An isoleucine, set in the loop between a strand and a short helix, lay at the centre of the site examined here, offering a partner both a hydrophobic side chain and a backbone free for hydrogen bonding. It belonged to a YgiT-type zinc finger protein from Paenibacillus, and the binder was a nanobody of 125 residues.

The target sequence, possibly one domain of the protein, was: MSVKACVMCGSTNLKKVDIDYPLESDSVKSLKIPATKCCHCGEEYINGREVKVIEQIVKTLNEQAVGA

The starting nanobody was: QVQLQESGGGLVQAGGSLRLSCAASGRTSSIYLMGWFRQAPGKEREFVATIGWNGGATYYTDSVKGRFTISRDNAKNTVYLQMNSLKPDDTAVYYCAATSFRIDWYGDEDGYSYWGQGTQVTVSS

This is the structural model for those sequences.
């Protein structure tokens, strides 16, 4: 679990949420992924693990669209 | 779809200075953070400094604060690392890195999608 404060405002009032993350894909518009929300400023963040997941999914979708 | 190209590495005596440059090309409007990591021989790669693309906020690892300054030139899509008062412990391969994601920690290397080839910085005593 991340113990970091909000990157934008410094608040430690953070909670885990699921967000609909928009994709740069013609076939799939968004993914539901885990994120950390700052309760003070409302910004929503993901960690590097989720970045790698998103990148792999987008790569796979784009390769399938080209190949189809 | 961002390409990063580093320059400015080299050999310098302790106490000296170097300026690294990293030029970004491609879909640069999507960049959120851009900065530098380094990897010394036998060690894991570590965060050095990063700069926010839109707001210009800067972040540094503690060991370089006061000695290194990160800056950017938005017109050239280029980030610079001014390294002063160099120490032998600063010897490493320095990698430029960028991400388009809102990552929860600016030093999380897994959150950076784009990486340069690395430039060697060697500080002799």
């Amino acid at each position: 679990m991340s113990v970091k404060a909000c990157v934008m405002c410094g608040s430690t009032n953070l909670k885990k949420v699921d967000i609909d993350y928009p994709l740069e894909s013609d076939s799939v518009k968004s993914l539901k992924i885990p994120a950390t929300k700052c309760c003070h400023c409302g910004e929503e963040y993901i960690n590097g693990r989720e970045v790698k997941v998103i990148e792999q999914i987008v790569k796979t979708l784009n390769e399938q669209a080209v190949g189809a | 779809q961002v390409q990063l190209q580093e320059s400015g590495g080299g050999l310098v005596q302790a106490g000296g200075s170097l300026r690294l440059s990293c030029a970004a090309s491609g879909r640069t409007s999507s960049i959120y953070l851009m900065g530098w990591f380094r990897q010394a021989p036998g060690k894991e790669r570590e965060f050095v400094a990063t700069i926010g693309w839109n707001g210009g906020a800067t972040y540094y690892t503690d060991s370089v604060k006061g000695r290194f300054t990160i800056s950017r030139d938005n017109a050239k899509n280029t980030v610079y690392l001014q390294m002063n008062s160099l120490k032998p412990d600063d010897t490493a391969v320095y990698y430029c890195a960028a991400t388009s994601f809102r990552i929860d920690w600016y030093g999380d290397e897994d959150g950076y999608s784009y990486w340069g080839q690395g430039t060697q910085v060697t500080v002799s005593s």

All structures were computed, and every effect was inferred by comparing modelled interfaces, with nothing measured. Residues were numbered sequentially along each chain, without an antibody numbering scheme.

At the start, CDR3 made most of the contacts. Its Phe101 lay against the target's Tyr21, Val51, Ile54, Glu55 and the central Ile46. Binder residues Arg102 and Asp104 both hydrogen-bonded to Ile46, backbone to backbone, and Arg102 formed a salt bridge with target Glu43. Each round made substitutions in the working design, the best nanobody up to that point.

The first round combined p.Asp104Glu and p.Gly111Leu, and the predicted binding outcome, relative to the starting design, was a large loss. Asp104 had rested against target Tyr45, Ile46 and Asn47, while Gly111 had grazed target Gly48 and Val51. The variant could not be placed reliably on the target. A leucine may have needed room that the glycine had not, but the two substitutions could not be separated.

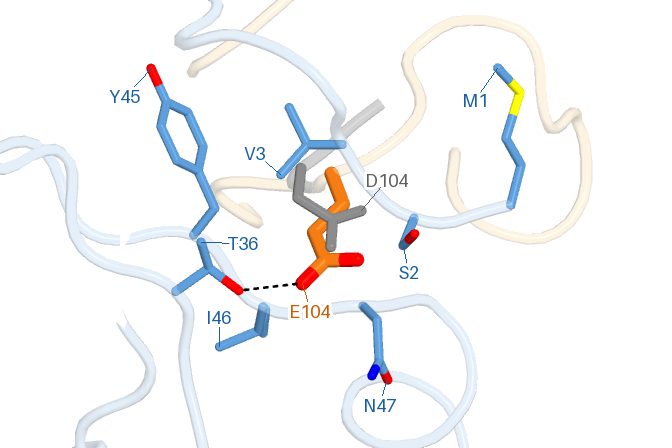
The p.Asp104Glu substitution near target Tyr45, Ile46 and Asn47, with the old side chain gray, the new one orange and target residues blue. Here and below, any dashes link polar atoms that lie close in one sampled model; the text goes by what most predictions agree on, which may be fewer bonds.

The p.Gly52Leu, p.Arg102Lys variant was predicted to bind more strongly. In CDR2, Gly52 had made no lasting contact, whereas leucine reached target Val7 and Met8, a nonpolar pair suited to an aliphatic side chain. Lys102 preserved the salt bridge to Glu43, the packing against Tyr45 and the backbone bond to Ile46. The added hydrophobic contact was a plausible source of the gain, and both substitutions entered the working design.

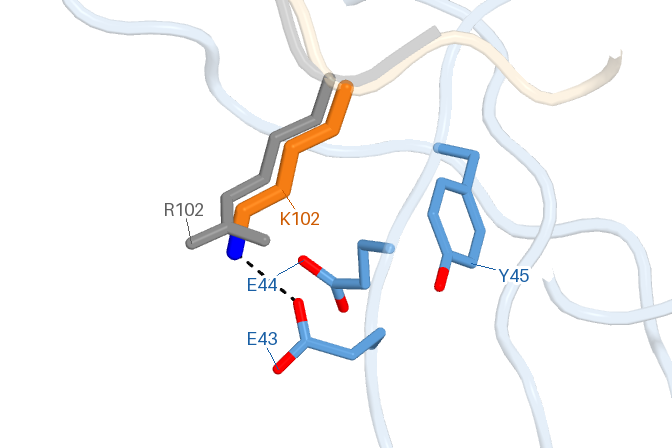
The p.Arg102Lys substitution beside target Glu43, Glu44 and Tyr45.

The next round, p.Phe101Val with p.Asp108Pro, was judged in prediction to give a worse binder. Valine still touched target Ile46 and Val51 but fell short of Tyr21, Ile54 and Glu55, which the phenyl ring had reached. Proline gave up the hydrogen bond from Asp108 to the backbone of target Gly48. Either loss could have mattered, and the pair was set aside.

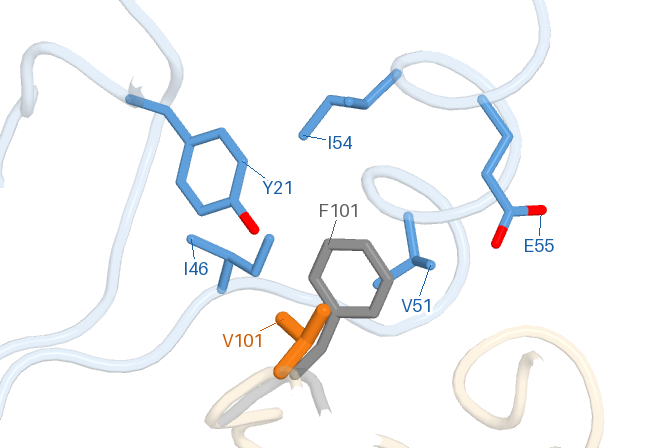
The p.Phe101Val substitution among target Tyr21, Ile46, Val51, Ile54 and Glu55.

For p.Lys102Leu with p.Ser113Ala, the computed outcome against the working design was a large loss. Leucine kept the contact with target Tyr45 and the backbone bond to Ile46, but had no charge to offer Glu43. Alanine lacked the hydroxyl through which Ser113 had bonded to target Glu55. Both glutamates thus lost a polar partner, which probably explained the decline.

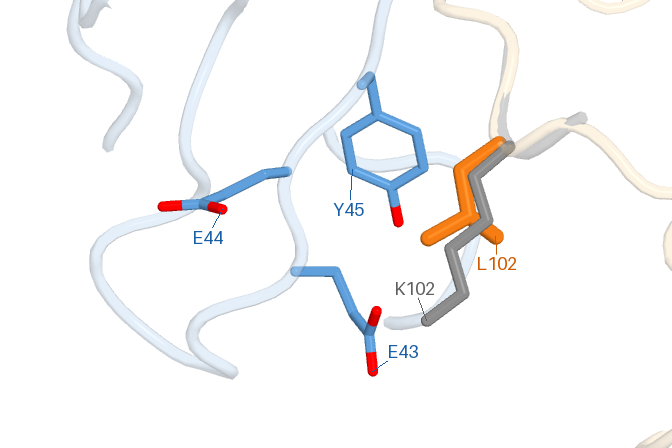
The p.Lys102Leu substitution beside target Glu43, Glu44 and Tyr45.

A variant carrying p.Leu52Met, p.Asp104Thr and p.Gly111Val was expected to bind far less strongly. In the working design, Leu52 covered target Val7 and Met8, and Asp104 had acquired a salt bridge to target Lys4. Threonine could not supply that charge, and valine again put bulk at binder position 111. With no dependable model of the complex, these explanations remained conjecture.

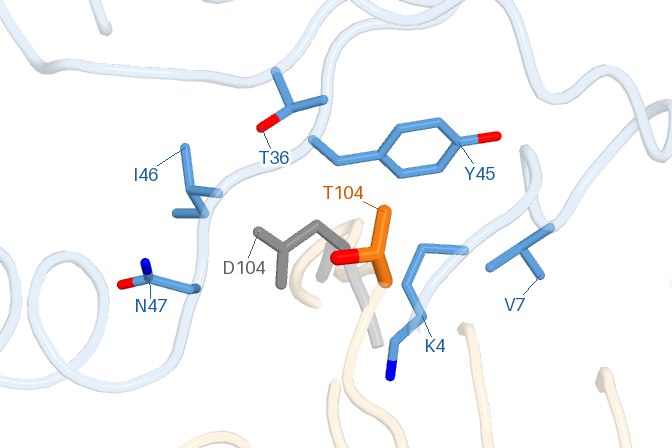
The p.Asp104Thr substitution near target Lys4, Thr36, Tyr45, Ile46 and Asn47.

The pairing of p.Phe101Val and p.Ile103Tyr was classed as a much worse predicted binder. Ile103 had sat in light contact with target Val7, Tyr45, Ile46 and Val51. The earlier Val101 variant had still yielded a defined complex and this one did not, which suggested that tyrosine fitted poorly in that space.

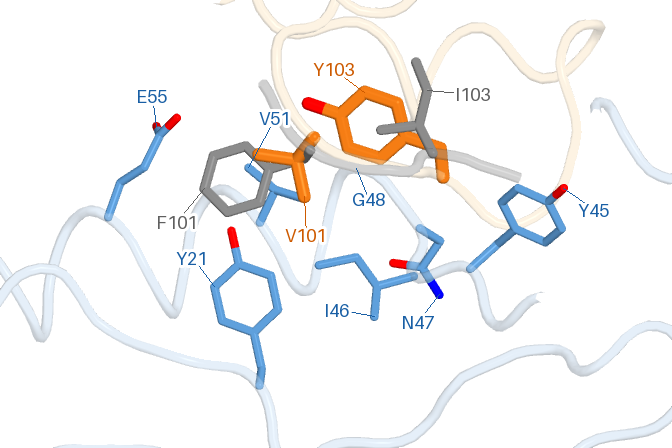
The p.Phe101Val and p.Ile103Tyr substitutions near target Tyr21, Tyr45, Ile46 and Val51.

The modelled outcome for p.Phe101Trp, p.Ile103Phe and p.Asp108Pro together was a large loss. The binding orientation became uncertain. Two enlarged side chains may have crowded the surface around target Ile46 and Val51, while proline could not reproduce the aspartate's bond to Gly48. Tryptophan was never tested alone.

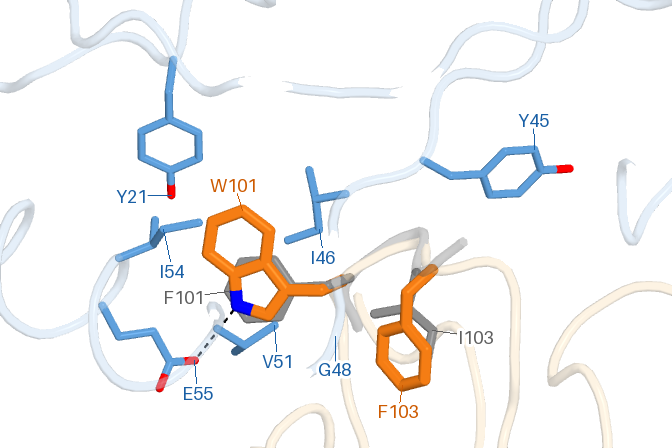
The p.Phe101Trp and p.Ile103Phe substitutions near target Tyr21, Ile46, Val51 and Ile54.

The p.Tyr32Asp, p.Ile103Val variant was predicted to bind about as strongly as the working design. In CDR1, aspartate lost the tyrosine's faint contact with target Val7 and Tyr45, while Val103 brushed the same residues as isoleucine had. Binder Asp104 also slipped off Tyr45. A smaller aliphatic residue therefore seemed acceptable at 103, but neither substitution was kept.

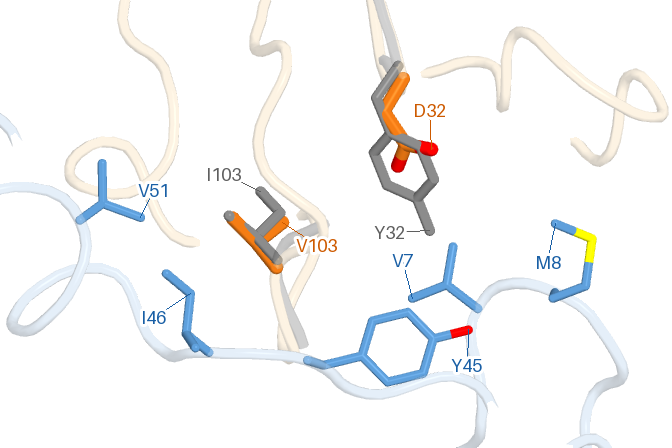
The p.Ile103Val and p.Tyr32Asp substitutions near target Val7, Tyr45, Ile46 and Val51.

Combining p.Phe101Val with p.Asp104Glu gave what was assessed as a worse predicted binder. Glu104 retained the aspartate's contacts, including the bridge to target Lys4, and added a hydrogen bond to Thr36. Val101 once more lost target Tyr21, Ile54 and Glu55, making the missing ring the likelier cause. That Glu104 could be accommodated here also cast suspicion on Leu111 in the first round.

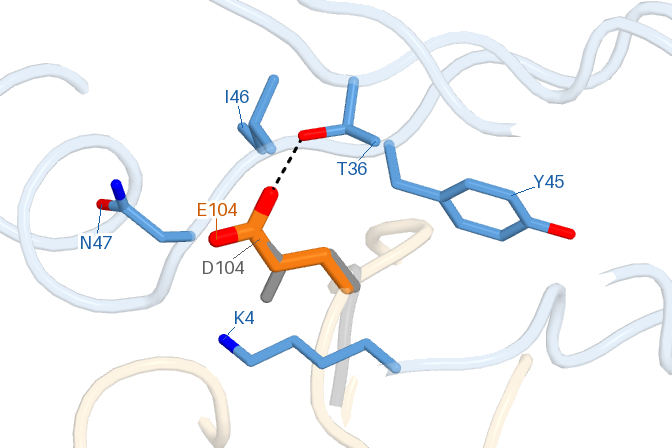
The p.Asp104Glu substitution near target Lys4, Thr36, Tyr45, Ile46 and Asn47.

With the working design as the reference, p.Ile103Phe plus p.Asp110Glu brought a large predicted loss. Asp110 had lain against target Gly48 and Lys52, but no credible placement emerged to show what glutamate did there. Every variant with an aromatic residue at binder position 103 had behaved this way, pointing to a size limit, although each carried other substitutions.

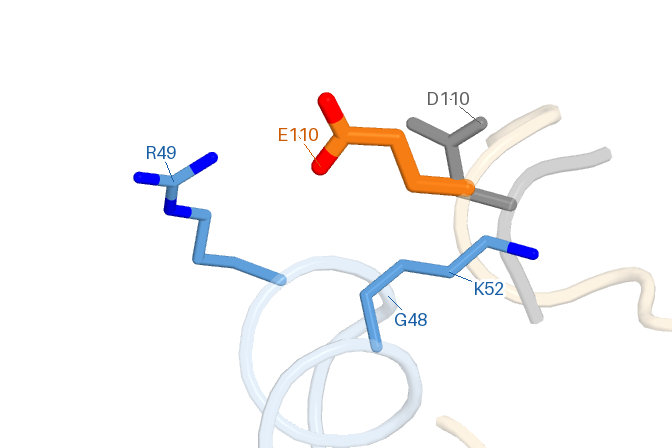
The p.Asp110Glu substitution beside target Gly48, Arg49 and Lys52.

The p.Ala57Asn, p.Trp105Asp, p.Asp110Lys variant probably bound more strongly, according to the prediction. Asn57 formed a hydrogen bond to the backbone of target Met8, where alanine had made no stable contact. Trp105 had only skimmed target Lys4, and the smaller aspartate settled against Val3. Lys110 stayed on target Gly48 and Lys52 despite the reversed charge, suggesting that this contact did not require an acid. Although binder Asp108 lost its bond to Gly48, all three substitutions were carried forward, with the credit undivided.

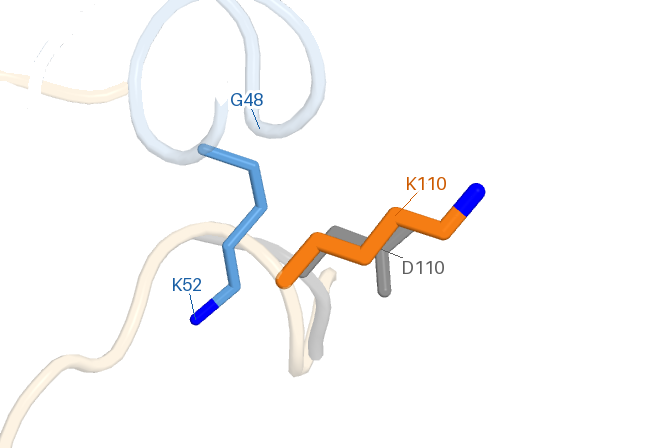
The p.Asp110Lys substitution beside target Gly48 and Lys52.

The round with p.Lys102Tyr and p.Lys110Gln was rated as giving a far worse predicted binder. Both lysines became neutral residues, and the complex was no longer well defined. Tyrosine could not form the salt bridge to target Glu43, so the result agreed with the earlier Leu102 variant, though a cost from glutamine could not be excluded.

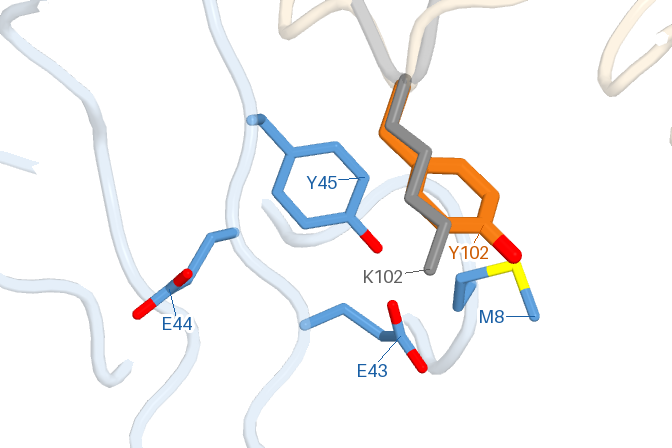
The p.Lys102Tyr substitution near target Met8, Glu43, Glu44 and Tyr45.

For p.Lys110Arg with p.Tyr112Met, the computed binding outcome was essentially unchanged. Arginine kept the contacts with target Gly48 and Lys52 and added a hydrogen bond to Asn47, but came close to the like charge of Arg49. Met112 lost the tyrosine's slight touch on Lys52. Binder Asp104 gained bonds to target Val3 and Asn47, while CDR2's Asn57 and Tyr59 lost theirs to the Met8 and Val7 backbone. Gains and losses apparently cancelled, and the working design stood.

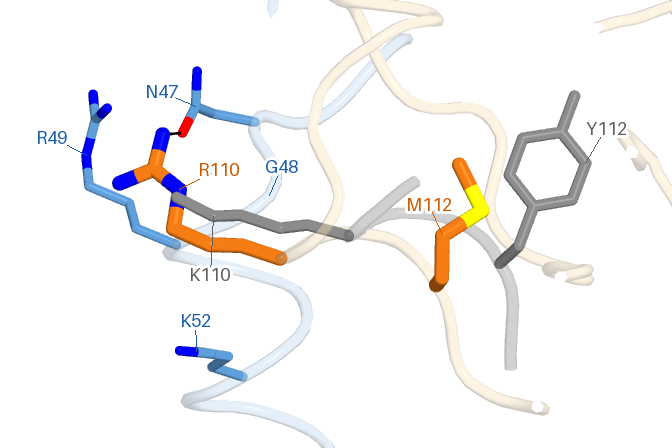
The p.Lys110Arg and p.Tyr112Met substitutions near target Asn47, Gly48, Arg49 and Lys52.

The p.Asn57Pro, p.Tyr106Leu variant was expected to bind about equally well. Proline surrendered the hydrogen bond to target Met8. Leu106 lay more closely against target Val3 and Val7 than tyrosine had, and both it and binder Asp105 bonded to the backbone of Met1. Contacts with a potentially mobile chain end may have been worth little, or may have offset the lost bond. Neither substitution was retained.

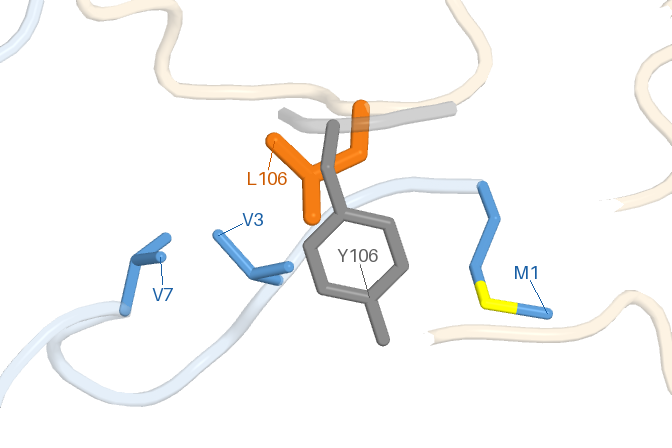
The p.Tyr106Leu substitution near target Met1, Val3 and Val7.

Together, p.Asp104Thr and p.Gly111Ile were marked as a much worse binder in the modelling. Thr104 touched target Val3, Val7 and Tyr45, but lost Asn47 and the backbone bond to Ile46. Ile111 only grazed target Gly48, from which binder Lys110 withdrew. Since a backbone bond depends on how the loop sits, its loss suggested that branched side chains at one or both positions had displaced CDR3.

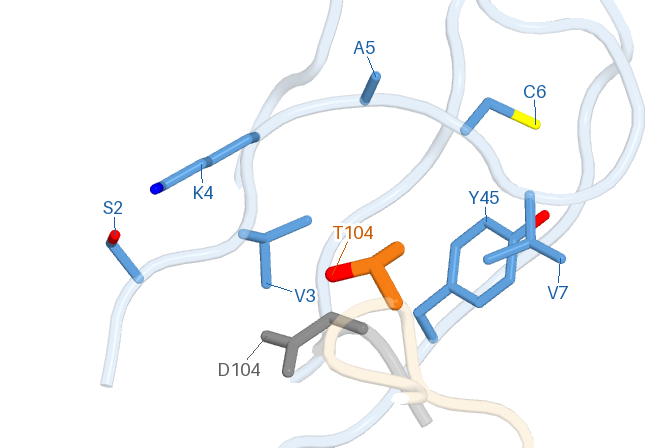
The p.Asp104Thr substitution near target Val3, Lys4, Val7 and Tyr45.

The predicted outcome for p.Gly55Gln with p.Asp108Thr, compared with the working design, was a gain. Gln55 gave CDR2 a side chain long enough to lie against target Met8, and Thr108 abandoned an already marginal contact with Gly48. Binder Asp105 now hydrogen-bonded to target Asn47 and the Gly48 backbone, while Asp104 eased away from Ile46 and Asn47, keeping its backbone bond, and Lys110 loosened on Lys52. The new packing or the rearranged bonds could have been responsible, and both substitutions were adopted.

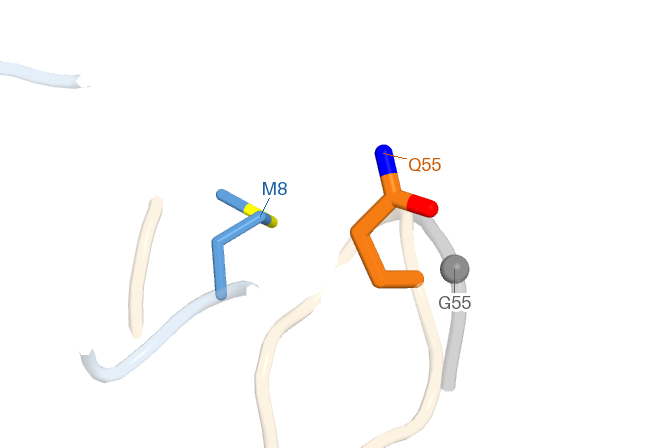
The p.Gly55Gln substitution beside target Met8.

The p.Gln55Met, p.Asp105His variant was modelled as binding less strongly. Methionine preserved the contact with target Met8, but histidine lost the bonds to Asn47 and Gly48 and merely brushed Met1. Binder Asp104 and Lys110 recovered their earlier packing, yet the variant was still rejected. The small carboxylate at 105, a good hydrogen-bond acceptor, therefore appeared to matter.

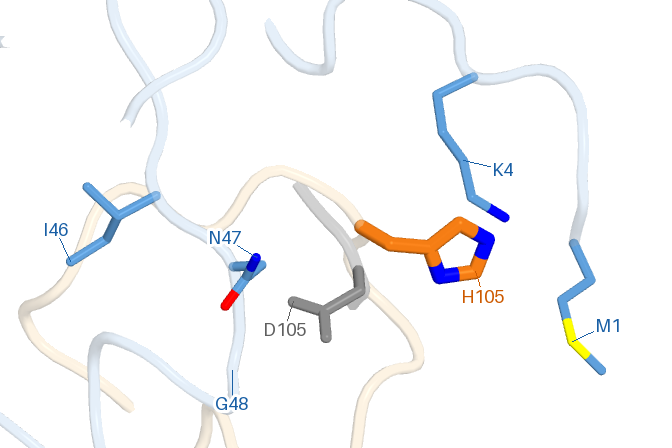
The p.Asp105His substitution near target Met1, Lys4, Asn47 and Gly48.

The combination of p.Tyr59Trp and p.Tyr112Asp was appraised as a far worse predicted binder. Tyr59 had both covered target Val7 and hydrogen-bonded to its backbone, a dual role that the bulkier tryptophan, lacking the hydroxyl, might not fill. Tyr112 had hardly contacted the target but may have supported CDR3. No trustworthy complex emerged to distinguish these possibilities, and neither substitution was kept.

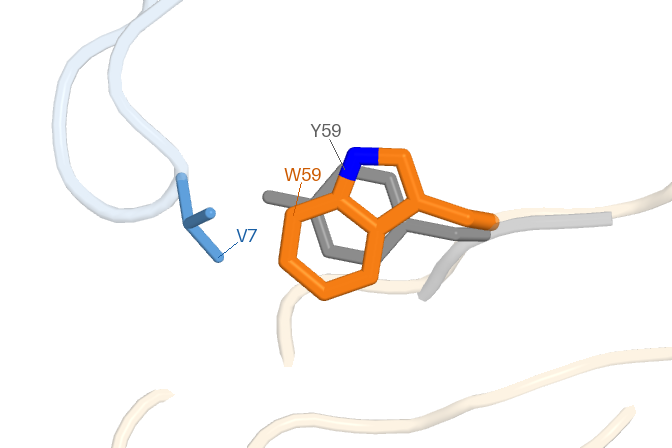
The p.Tyr59Trp substitution beside target Val7, with the variant laid onto the earlier design's pose.

For p.Leu52Glu, p.Asp104Val and p.Lys110Tyr, the computed outcome relative to the working design was a large loss. Glu52 shifted from target Val7 to Met8, bringing a charge to a nonpolar patch. Val104 kept the backbone bond to Ile46, but Tyr110 lost the lysine's backbone hydrogen bond with target Lys52 and touched the helix only lightly. Binder Asp105 also lost its bond to Asn47, and Tyr106 left Val7. The damage seemed to be spread across both loops.

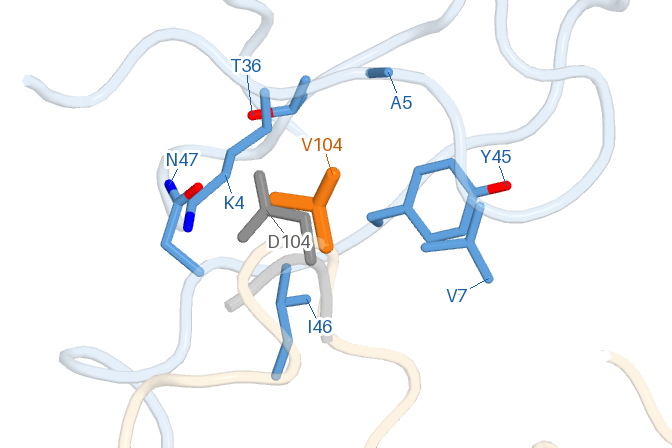
The p.Asp104Val substitution near target Thr36, Tyr45, Ile46 and Asn47.

The best design overall was thus the one from the sixteenth round, carrying p.Gly52Leu, p.Gly55Gln, p.Ala57Asn, p.Arg102Lys, p.Trp105Asp, p.Asp108Thr and p.Asp110Lys. It was predicted to bind far better than the start, with a confidently modelled interface.

Its sequence was: QVQLQESGGGLVQAGGSLRLSCAASGRTSSIYLMGWFRQAPGKEREFVATILWNQGNTYYTDSVKGRFTISRDNAKNTVYLQMNSLKPDDTAVYYCAATSFKIDDYGTEKGYSYWGQGTQVTVSS

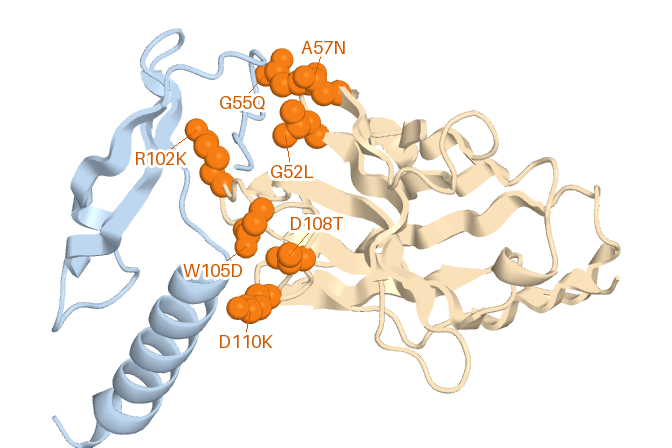
The whole final complex, with the target pale blue, the binder pale orange and side chains that differ from the start as orange spheres.

The predictions favored a binder whose CDR3 backbone, at 102 and 104, paired with target Ile46. Around that anchor they favored phenylalanine at 101 to span target Tyr21, Val51 and Ile54, a positive side chain at 102 for Glu43, aspartate at 105 for Asn47 and Gly48, and a hydroxyl at 113 for Glu55. Lysine or arginine served at 110 against the target helix. In CDR2, they favored covering target Val7 and Met8 with leucine at 52, glutamine at 55 and tyrosine at 59.

They disfavored variants that shrank binder residue 101, removed the charge at 102, placed an aromatic ring at 103, combined a change at 104 with bulk at 111, or put an acid at 52. Because substitutions always came in groups, these preferences remained inferences, firmest where the same pattern recurred with different partners.